# Shaping a minibinder against a response regulator

The target is a two-component response regulator from Methanoregulaceae, or possibly one domain of it. Its binding site spans a helix and neighboring loops, where hydrophobic side chains lie among charged ones. The binder has 75 residues and meets this site with two helices.

Target sequence: MSSARILIVEDDDVIASLLEWRVKKLGYEVCGKAANGPDALDLVQNEEPSLVLLDIGLPGTLDGIETARRIRKISKASVVFVTGYSQGEIIDRAKTTYPDGFILKPFGDDDLRVGIELALH

Starting binder: PPNMTEEERYEEERRKEFERIMMRLPNVLIGIKEVLEKMEREGRGGVSEESKEDLAFLLKLLPKVMRHLVEYMAQ

Predicted structure:
């Protein structure tokens, strides 16, 4: 059956590479990678992903939470945050965007598999 | 945050950089562990080309992470 098309939004090139590798191994297509919110919004518009894996801790004036809000305004794509342990208050803010899930760093195949599958269904 | 001294800002920035390194390294190691466990399950039937390629990919990421750590320690 057709594979879901996933956008990766992550400013750390090592983490982005790991996410891409794992997403492809799970049988999904990676339709793009962005290192910041503005590029992510462009790719959402142009590539029309089914799901966005979005780092909460994006640097710059457009952080991951605001990026998620803006994605919601222009797309029906599922939004799943990727987050670290030291981001408790940020997680509370992220919940106000009603995300389709959270995946903790560090992550393995099972973490991504479950998180993506739940968010797409 | 506001009200921090310059020394406190510097220390905070270094702590955040260290946390970034510590996110990278465990993630690469988890991947390596998972591929090695898969190769063990493949056993006497021979290690698949997929597993060899996966291990090669992960082993190429490891020097990047280690270089970042060494550079951080040199600051």
């Amino acid at each position: 059956m057709s594979s879901a098309r996933i956008l990766i939004v992550e400013d750390d090139d090592v983490i982005a590479s790991l996410l891409e590798w794992r997403v492809k191994k799970l049988g999904y297509e990676v339709c793009g990678k962005a290192a910041n919110g503005p590029d992510a919004l462009d790719l959402v518009q142009n590539e029309e992903p089914s799901l966005v894996l979005l780092d909460i801790g994006l640097p710059g004036t457009l952080d991951g939470i605001e990026t998620a809000r803006r994605i919601r305004k222009i797309s029906k794509a599922s939004v799943v945050f990727v987050t670290g342990y030291s981001q408790g208050e940020i997680i509370d803010r992220a919940k106000t965007t009603y995300p389709d899930g959270f995946i903790l760093k560090p992550f393995g195949d099972d973490d991504l598999r479950v998180g993506i599958e739940l968010a797409l269904h | 945050p506001p009200n921090m001294t310059e020394e406190e800002r510097y220390e905070e920035e270094r702590r955040k950089e260290f946390e970034r390194i510590m996110m990278r390294l465990p993630n690469v190691l988890i991947g390596i562990k998972e591929v090695l466990e898969k190769m063990e399950r493949e056993g006497r039937g021979g290690v698949s080309e997929e597993s060899k390629e996966d291990l090669a990919f992960l082993l190429k990421l490891l020097p990047k992470v280690m270089r970042h750590l060494v550079e951080y320690m040199a600051q």

All structures and outcomes here are computed, and none has been confirmed by experiment. Each variant is made from the template, the best design so far, and every mutation is in the binder.

## 1. Positions 3, 24, 27 and 31

The mutations are N to G at position 3, R to E at 24, N to L at 27 and G to A at 31. Predicted binding surpasses that of the starting design, and this variant becomes the template.

Leucine gives up a hydrogen bond to the backbone of target F107 but offers a nonpolar partner to I15, L18, P106 and F107. Alanine reaches target W21. Glutamate trades salt bridges with target D12 and D13 for like-charge proximity, while adding contact with I15. Position 3 makes no lasting contact. Better hydrophobic packing may outweigh the polar losses, though no mutation is isolated.

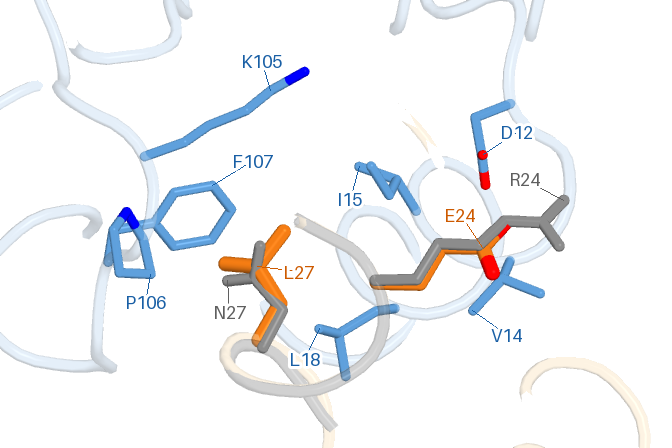
N to L at 27 and R to E at 24, old side chains gray and new orange, with target D12, I15, L18 and F107 in blue. Dashes in these pictures mark polar contacts in a single prediction; some don't hold up in repeat predictions, and the text doesn't count them.

## 2. Position 71

Changing E to G at position 71 leaves predicted binding essentially as it was, so the template stays. Neither residue engages the target.

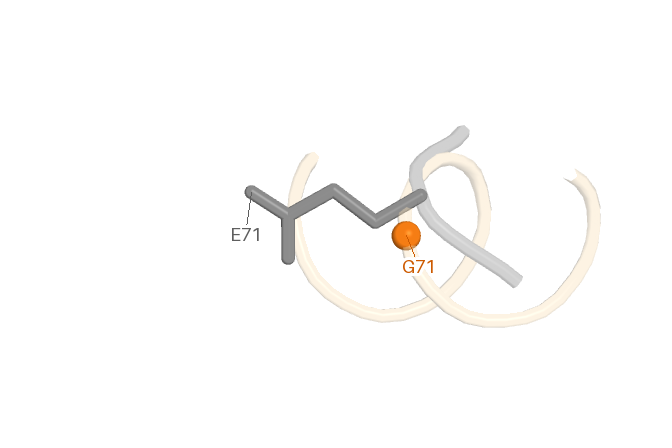
E to G at 71, with no target residue close enough to draw.

## 3. Positions 26, 34, 50 and 64

The binder bearing P to A at position 26, E to D at 34, E to Y at 50 and K to R at 64 is predicted to perform like the template, which is retained.

Alanine and aspartate preserve their predecessors' contacts. Tyrosine exchanges a salt bridge with target K25 for packing against W21 and K25 and a hydrogen bond to D109, while arginine pairs with target D13. Gains and losses may cancel.

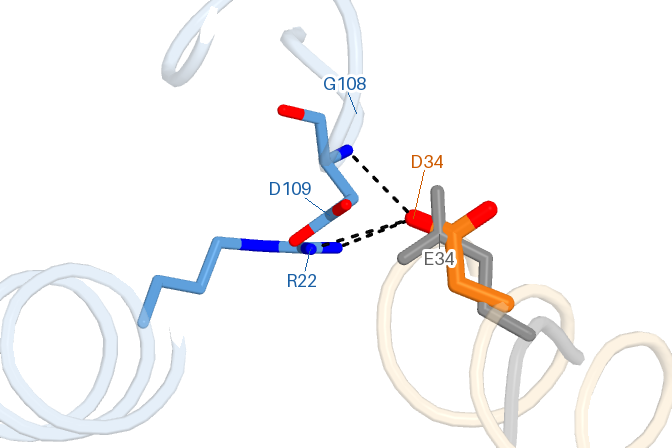
E to D at 34, beside target R22, G108 and D109.

## 4. Positions 23, 31, 57 and 68

Together, M to Y at position 23, A to W at 31, F to L at 57 and H to N at 68 have a strongly detrimental effect on predicted binding.

Tyrosine leaves target I15, K105 and P106 for G84 and Y85, and leucine loses target S17. Tryptophan touches more of the target than alanine does, but its bulk may fit poorly.

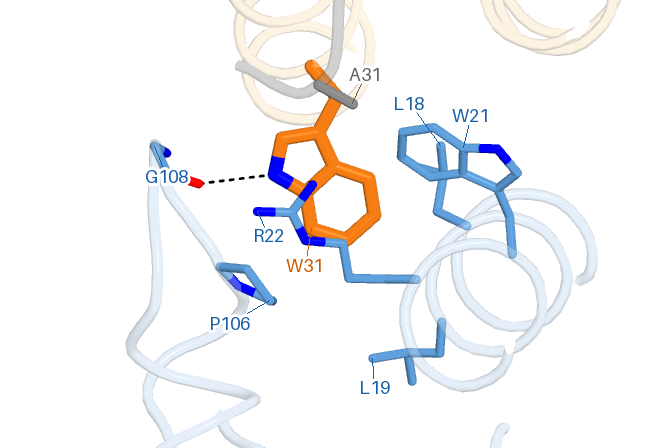
A to W at 31, near target L18, W21, R22 and P106.

## 5. Position 26

Modelled with the target, the variant with P to A at position 26 is seemingly a stronger binder, and it becomes the template.

Both residues rest against target P106, and binder I30 loses contact with target F107, so contacts do not explain the gain. Alanine probably suits the first helix better, since proline cannot donate a backbone hydrogen bond. The accompanying mutations in variant 3 may have masked this benefit.

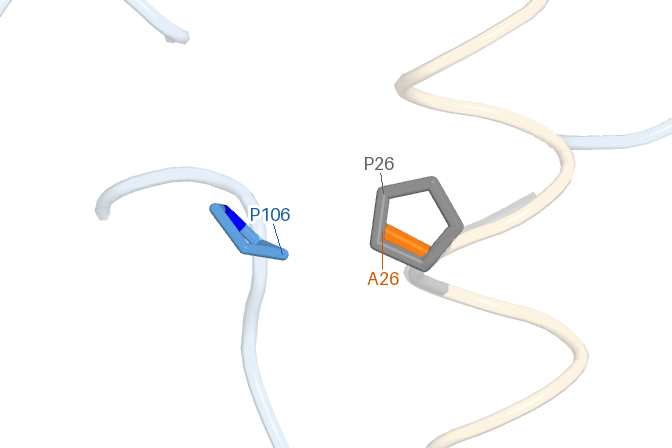
P to A at 26, beside target P106.

## 6. Positions 23, 24, 30 and 31

With M to L at position 23, E to Y at 24, I to W at 30 and A to Y at 31, predicted binding trails far behind the template's.

Positions 23 and 30 both release target P106, position 24 retains only target I15, and binder R20 loses its salt bridges to target D11 and D12. The added aromatic bulk may unseat the first helix.

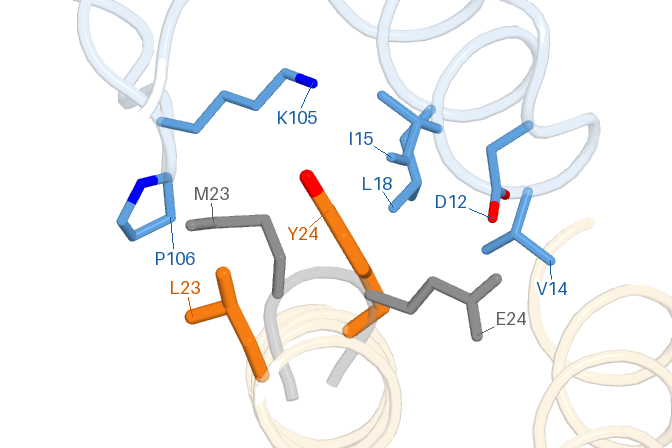
E to Y at 24 and M to L at 23, near target D12, I15 and P106.

## 7. Position 31

Changing A to L at position 31 reduces predicted binding.

Leucine reaches target L18 and R22 as well as W21. However, binder E34 loses its salt bridge to target R22, and binder V35 and D54 stop packing against target W21 and K25, respectively. A larger side chain here apparently gains contacts at its neighbors' expense.

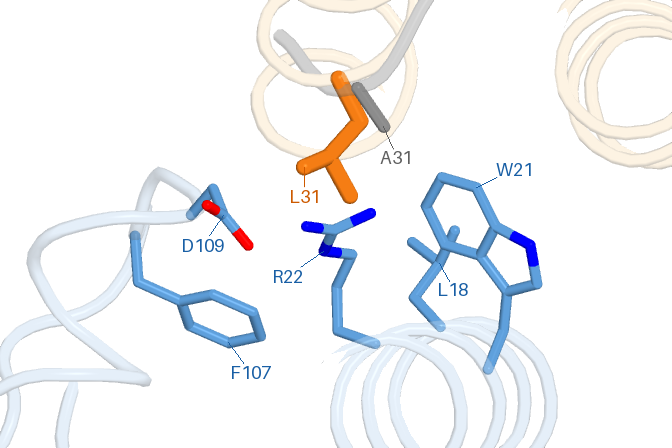
A to L at 31, beside target L18, W21 and R22.

## 8. Positions 20, 24, 26 and 27

The binder bearing R to H at position 20, E to D at 24, A to I at 26 and L to F at 27 is predicted to underperform the template by a wide margin.

Histidine forfeits the salt bridges to target D11 and D12, and the shorter aspartate no longer reaches target I15. Isoleucine and phenylalanine keep the earlier partners, although a rigid ring may fit less well than leucine.

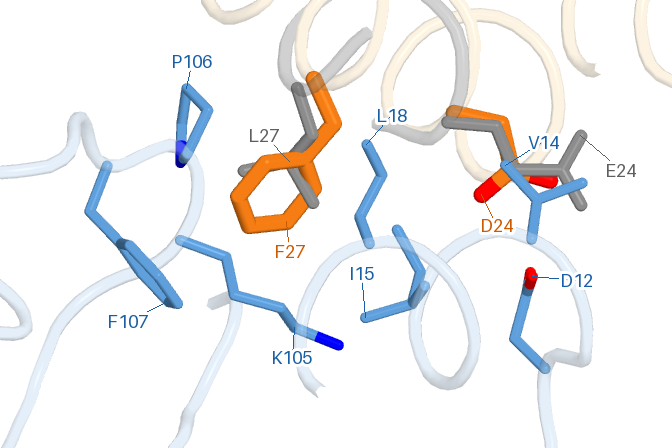
L to F at 27 and E to D at 24, near target D12, I15 and F107.

## 9. Positions 24, 26, 30 and 50

The predicted effect of E to R at position 24, A to P at 26, I to V at 30 and E to Q at 50 is highly detrimental.

Arginine restores salt bridges to target D12 and D13, but binder R20 loses D12, suggesting competition. Valine falls short of target P106, glutamine surrenders the salt bridge to target K25, and proline may again strain the helix.

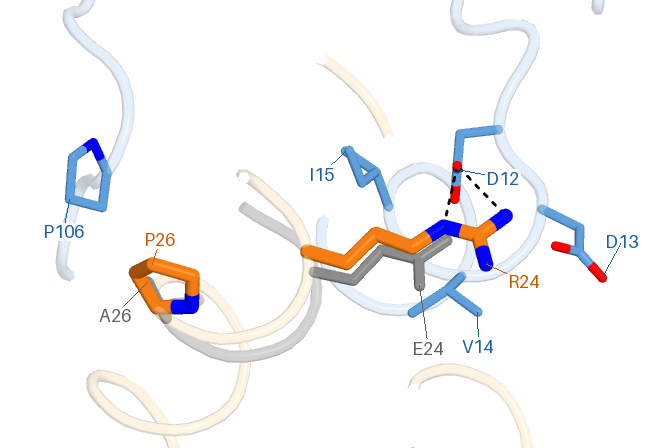
E to R at 24 and A to P at 26, near target D12, D13 and P106.

## 10. Positions 24, 27, 54 and 58

The variant with E to D at position 24, L to S at 27, D to L at 54 and L to A at 58 is modelled as a much weaker binder.

Small, polar serine only grazes the hydrophobic patch that leucine covers. On the second helix, position 54 loses its hydrogen bond to target W21 and salt bridge to K25, while alanine cannot reach W21. Both helices thus lose contacts.

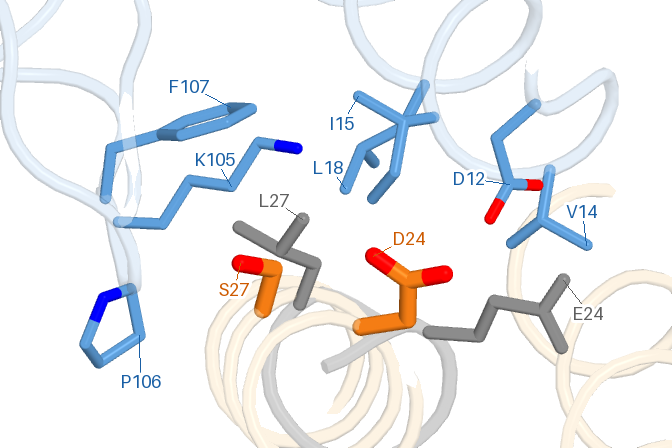
L to S at 27 and E to D at 24, near target D12, I15 and L18.

## 11. Positions 20, 26, 27 and 50

With R to Q at position 20, A to G at 26, L to A at 27 and E to L at 50, computed binding trails the template's.

Glycine and alanine leave only glancing contact around target P106. Salt bridges also vanish at both ends of the site: glutamine keeps just a hydrogen bond to target D12, and leucine cannot pair with target K25.

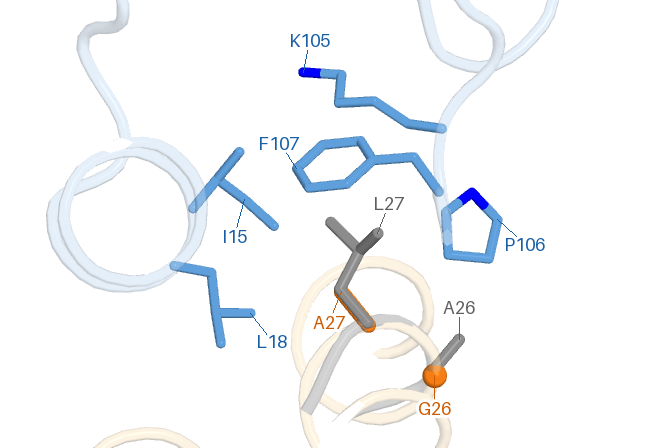
L to A at 27 and A to G at 26, near target I15, L18 and P106.

## 12. Positions 27, 31, 34 and 58

Changing L to V at position 27, A to V at 31, E to I at 34 and L to Q at 58 sharply reduces predicted binding.

Position 27 loses target I15, and glutamine scarcely meets target W21. Isoleucine removes the salt bridge to target R22 and the hydrogen bond to the D109 backbone. Valine and isoleucine also branch near the backbone, which may disfavor the helix.

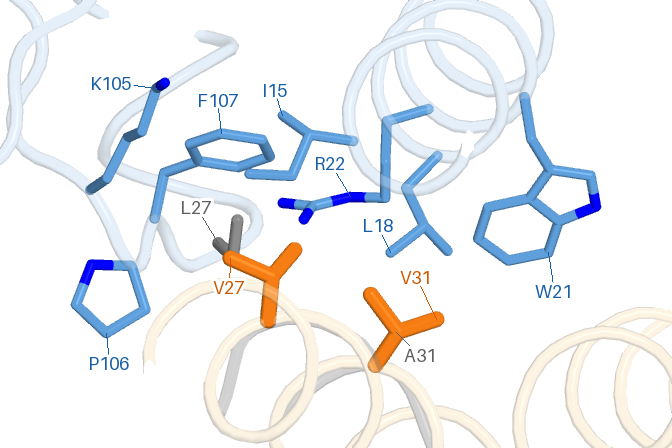
L to V at 27 and A to V at 31, near target I15, L18 and W21.

## 13. Positions 23, 24, 27 and 31

The binder bearing M to F at position 23, E to A at 24, L to I at 27 and A to K at 31 is expected to underperform the template.

The binder shifts on the target. Lysine pairs with target D109, but position 27 loses target I15, P106 and F107, and binder R20 trades target D12 for E10 while approaching the like-charged K105. The new salt bridges apparently cannot repay the lost packing.

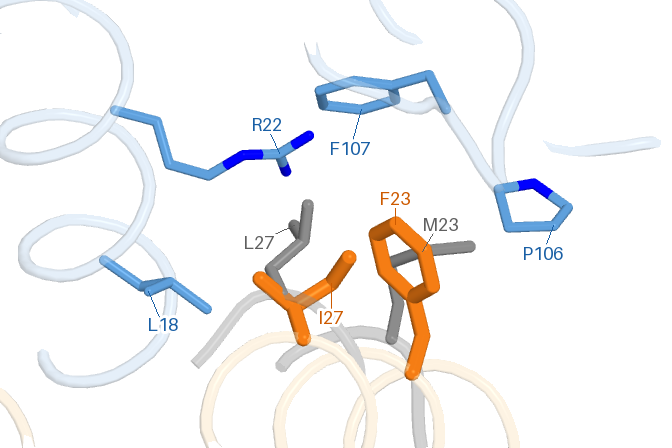
L to I at 27 and M to F at 23, with the old binder overlaid on the new pose, near target L18, R22, P106 and F107.

## 14. Position 28

The effect of V to S at position 28 on predicted binding is neutral, and valine stays. Either residue merely brushes target V14 and L18, which may explain the tolerance despite some contact changes elsewhere.

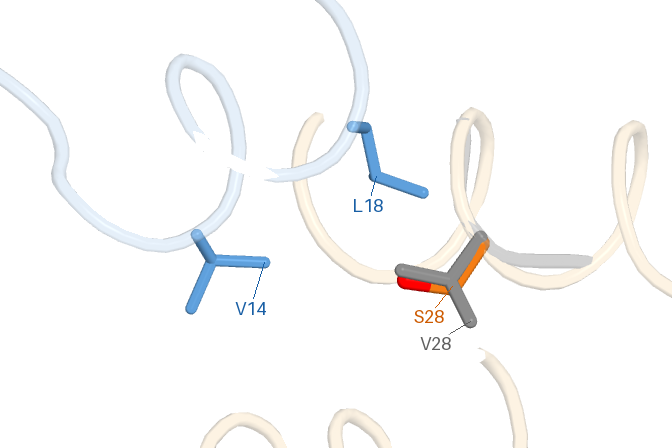
V to S at 28, beside target V14 and L18.

## 15. Positions 20, 27, 34 and 50

Modelled in the complex, the variant with R to K at position 20, L to F at 27, E to N at 34 and E to Y at 50 appears to bind far more weakly.

Salt bridges to target D11, D12, R22 and K25 disappear, even though lysine preserves arginine's charge. Phenylalanine and tyrosine add contacts that seemingly cannot compensate, and binder A31 loses target W21.

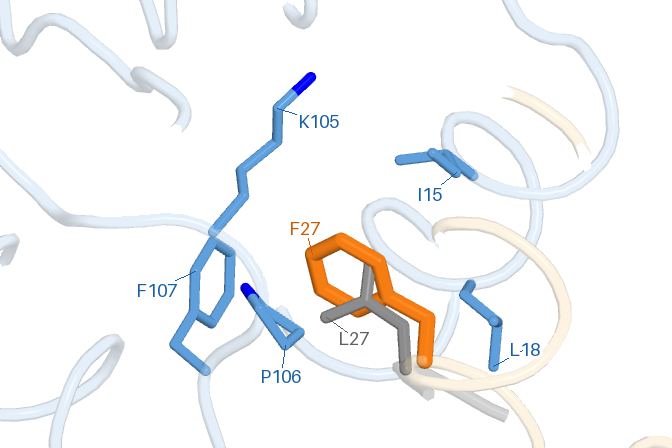
L to F at 27, near target I15, L18, K105, P106 and F107.

## 16. Position 23

With M to E at position 23, predicted binding resembles that of the template, which keeps methionine. Glutamate loses target P106 but forms a salt bridge with K105, plausibly an even exchange.

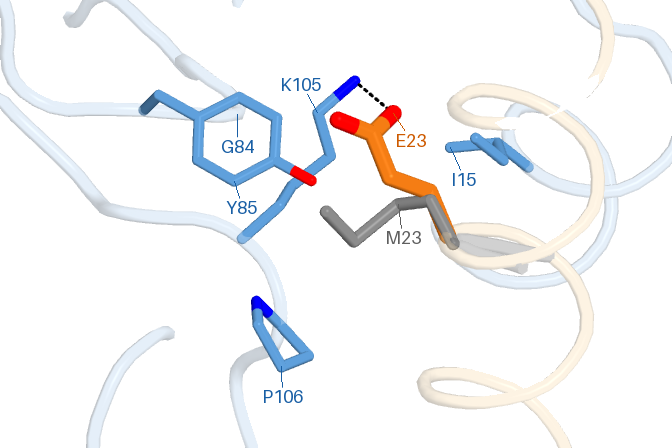
M to E at 23, beside target K105 and P106.

## 17. Position 13

Changing E to R at position 13 leaves predicted binding about the same and is not carried forward. Neither side chain makes lasting contact with the target.

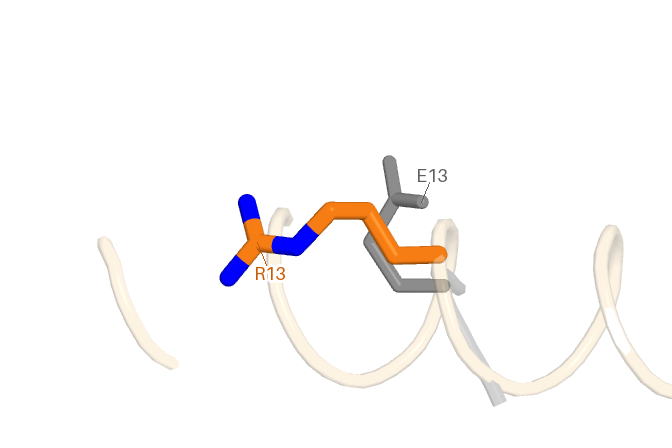
E to R at 13, with no target residue close enough to draw.

## 18. Positions 13, 26, 44 and 55

The binder bearing E to R at position 13, A to P at 26, R to F at 44 and L to F at 55 is predicted to underperform the template.

Only position 26 touches the target, yet binder R20 loses its salt bridge to target D11, and binder M23 loses target P106. Variant 5 makes proline a likely contributor, although the phenylalanines could act indirectly.

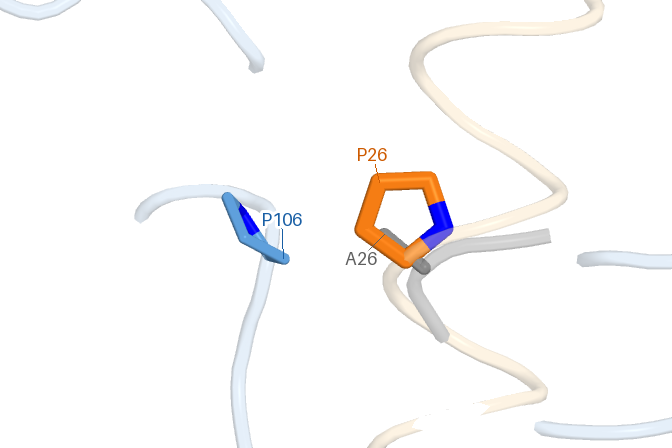
A to P at 26, beside target P106.

## What the target wants from a binder

The best design is variant 5, predicted to bind better than the start. It carries N to G at position 3, R to E at 24, P to A at 26, N to L at 27 and G to A at 31.

Final binder: PPGMTEEERYEEERRKEFERIMMELALVLIAIKEVLEKMEREGRGGVSEESKEDLAFLLKLLPKVMRHLVEYMAQ

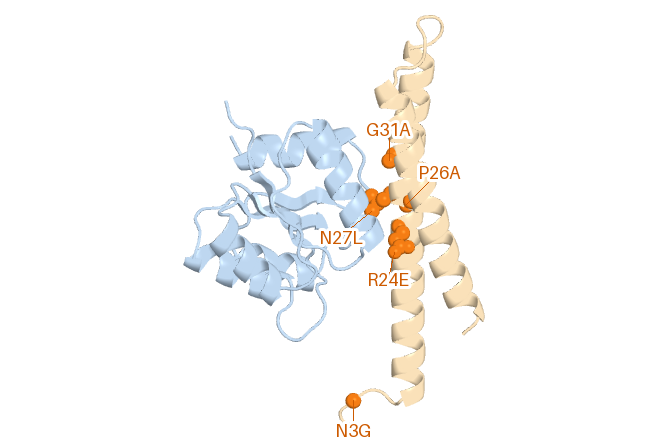
The final complex, with the target pale blue, the binder pale orange and side chains that differ from the start as orange spheres.

The predictions favor a closely fitted hydrophobic center. Binder L27 covers target I15, L18, P106 and F107, with binder I30 also against P106. Every replacement of that leucine fares worse, though always alongside other mutations. Single mutations support alanine over proline at 26 and over leucine at 31. Binder V35, F57 and L58 supply nonpolar surface around target W21.

Around this center, the favored design has complementary charges: binder R20 with target D11 and D12, binder E34 with target R22, and binder E50 and D54 with target K25. Their individual contributions are not isolated. Binder E24 is an exception, lying near acidic residues but long enough to contact both target V14 and I15.

Positions 13, 23, 28 and 71 tolerate the single mutations tried. The predictions discourage proline at 26, anything larger than alanine at 31, and combinations that thin the central packing or strip away the surrounding salt bridges.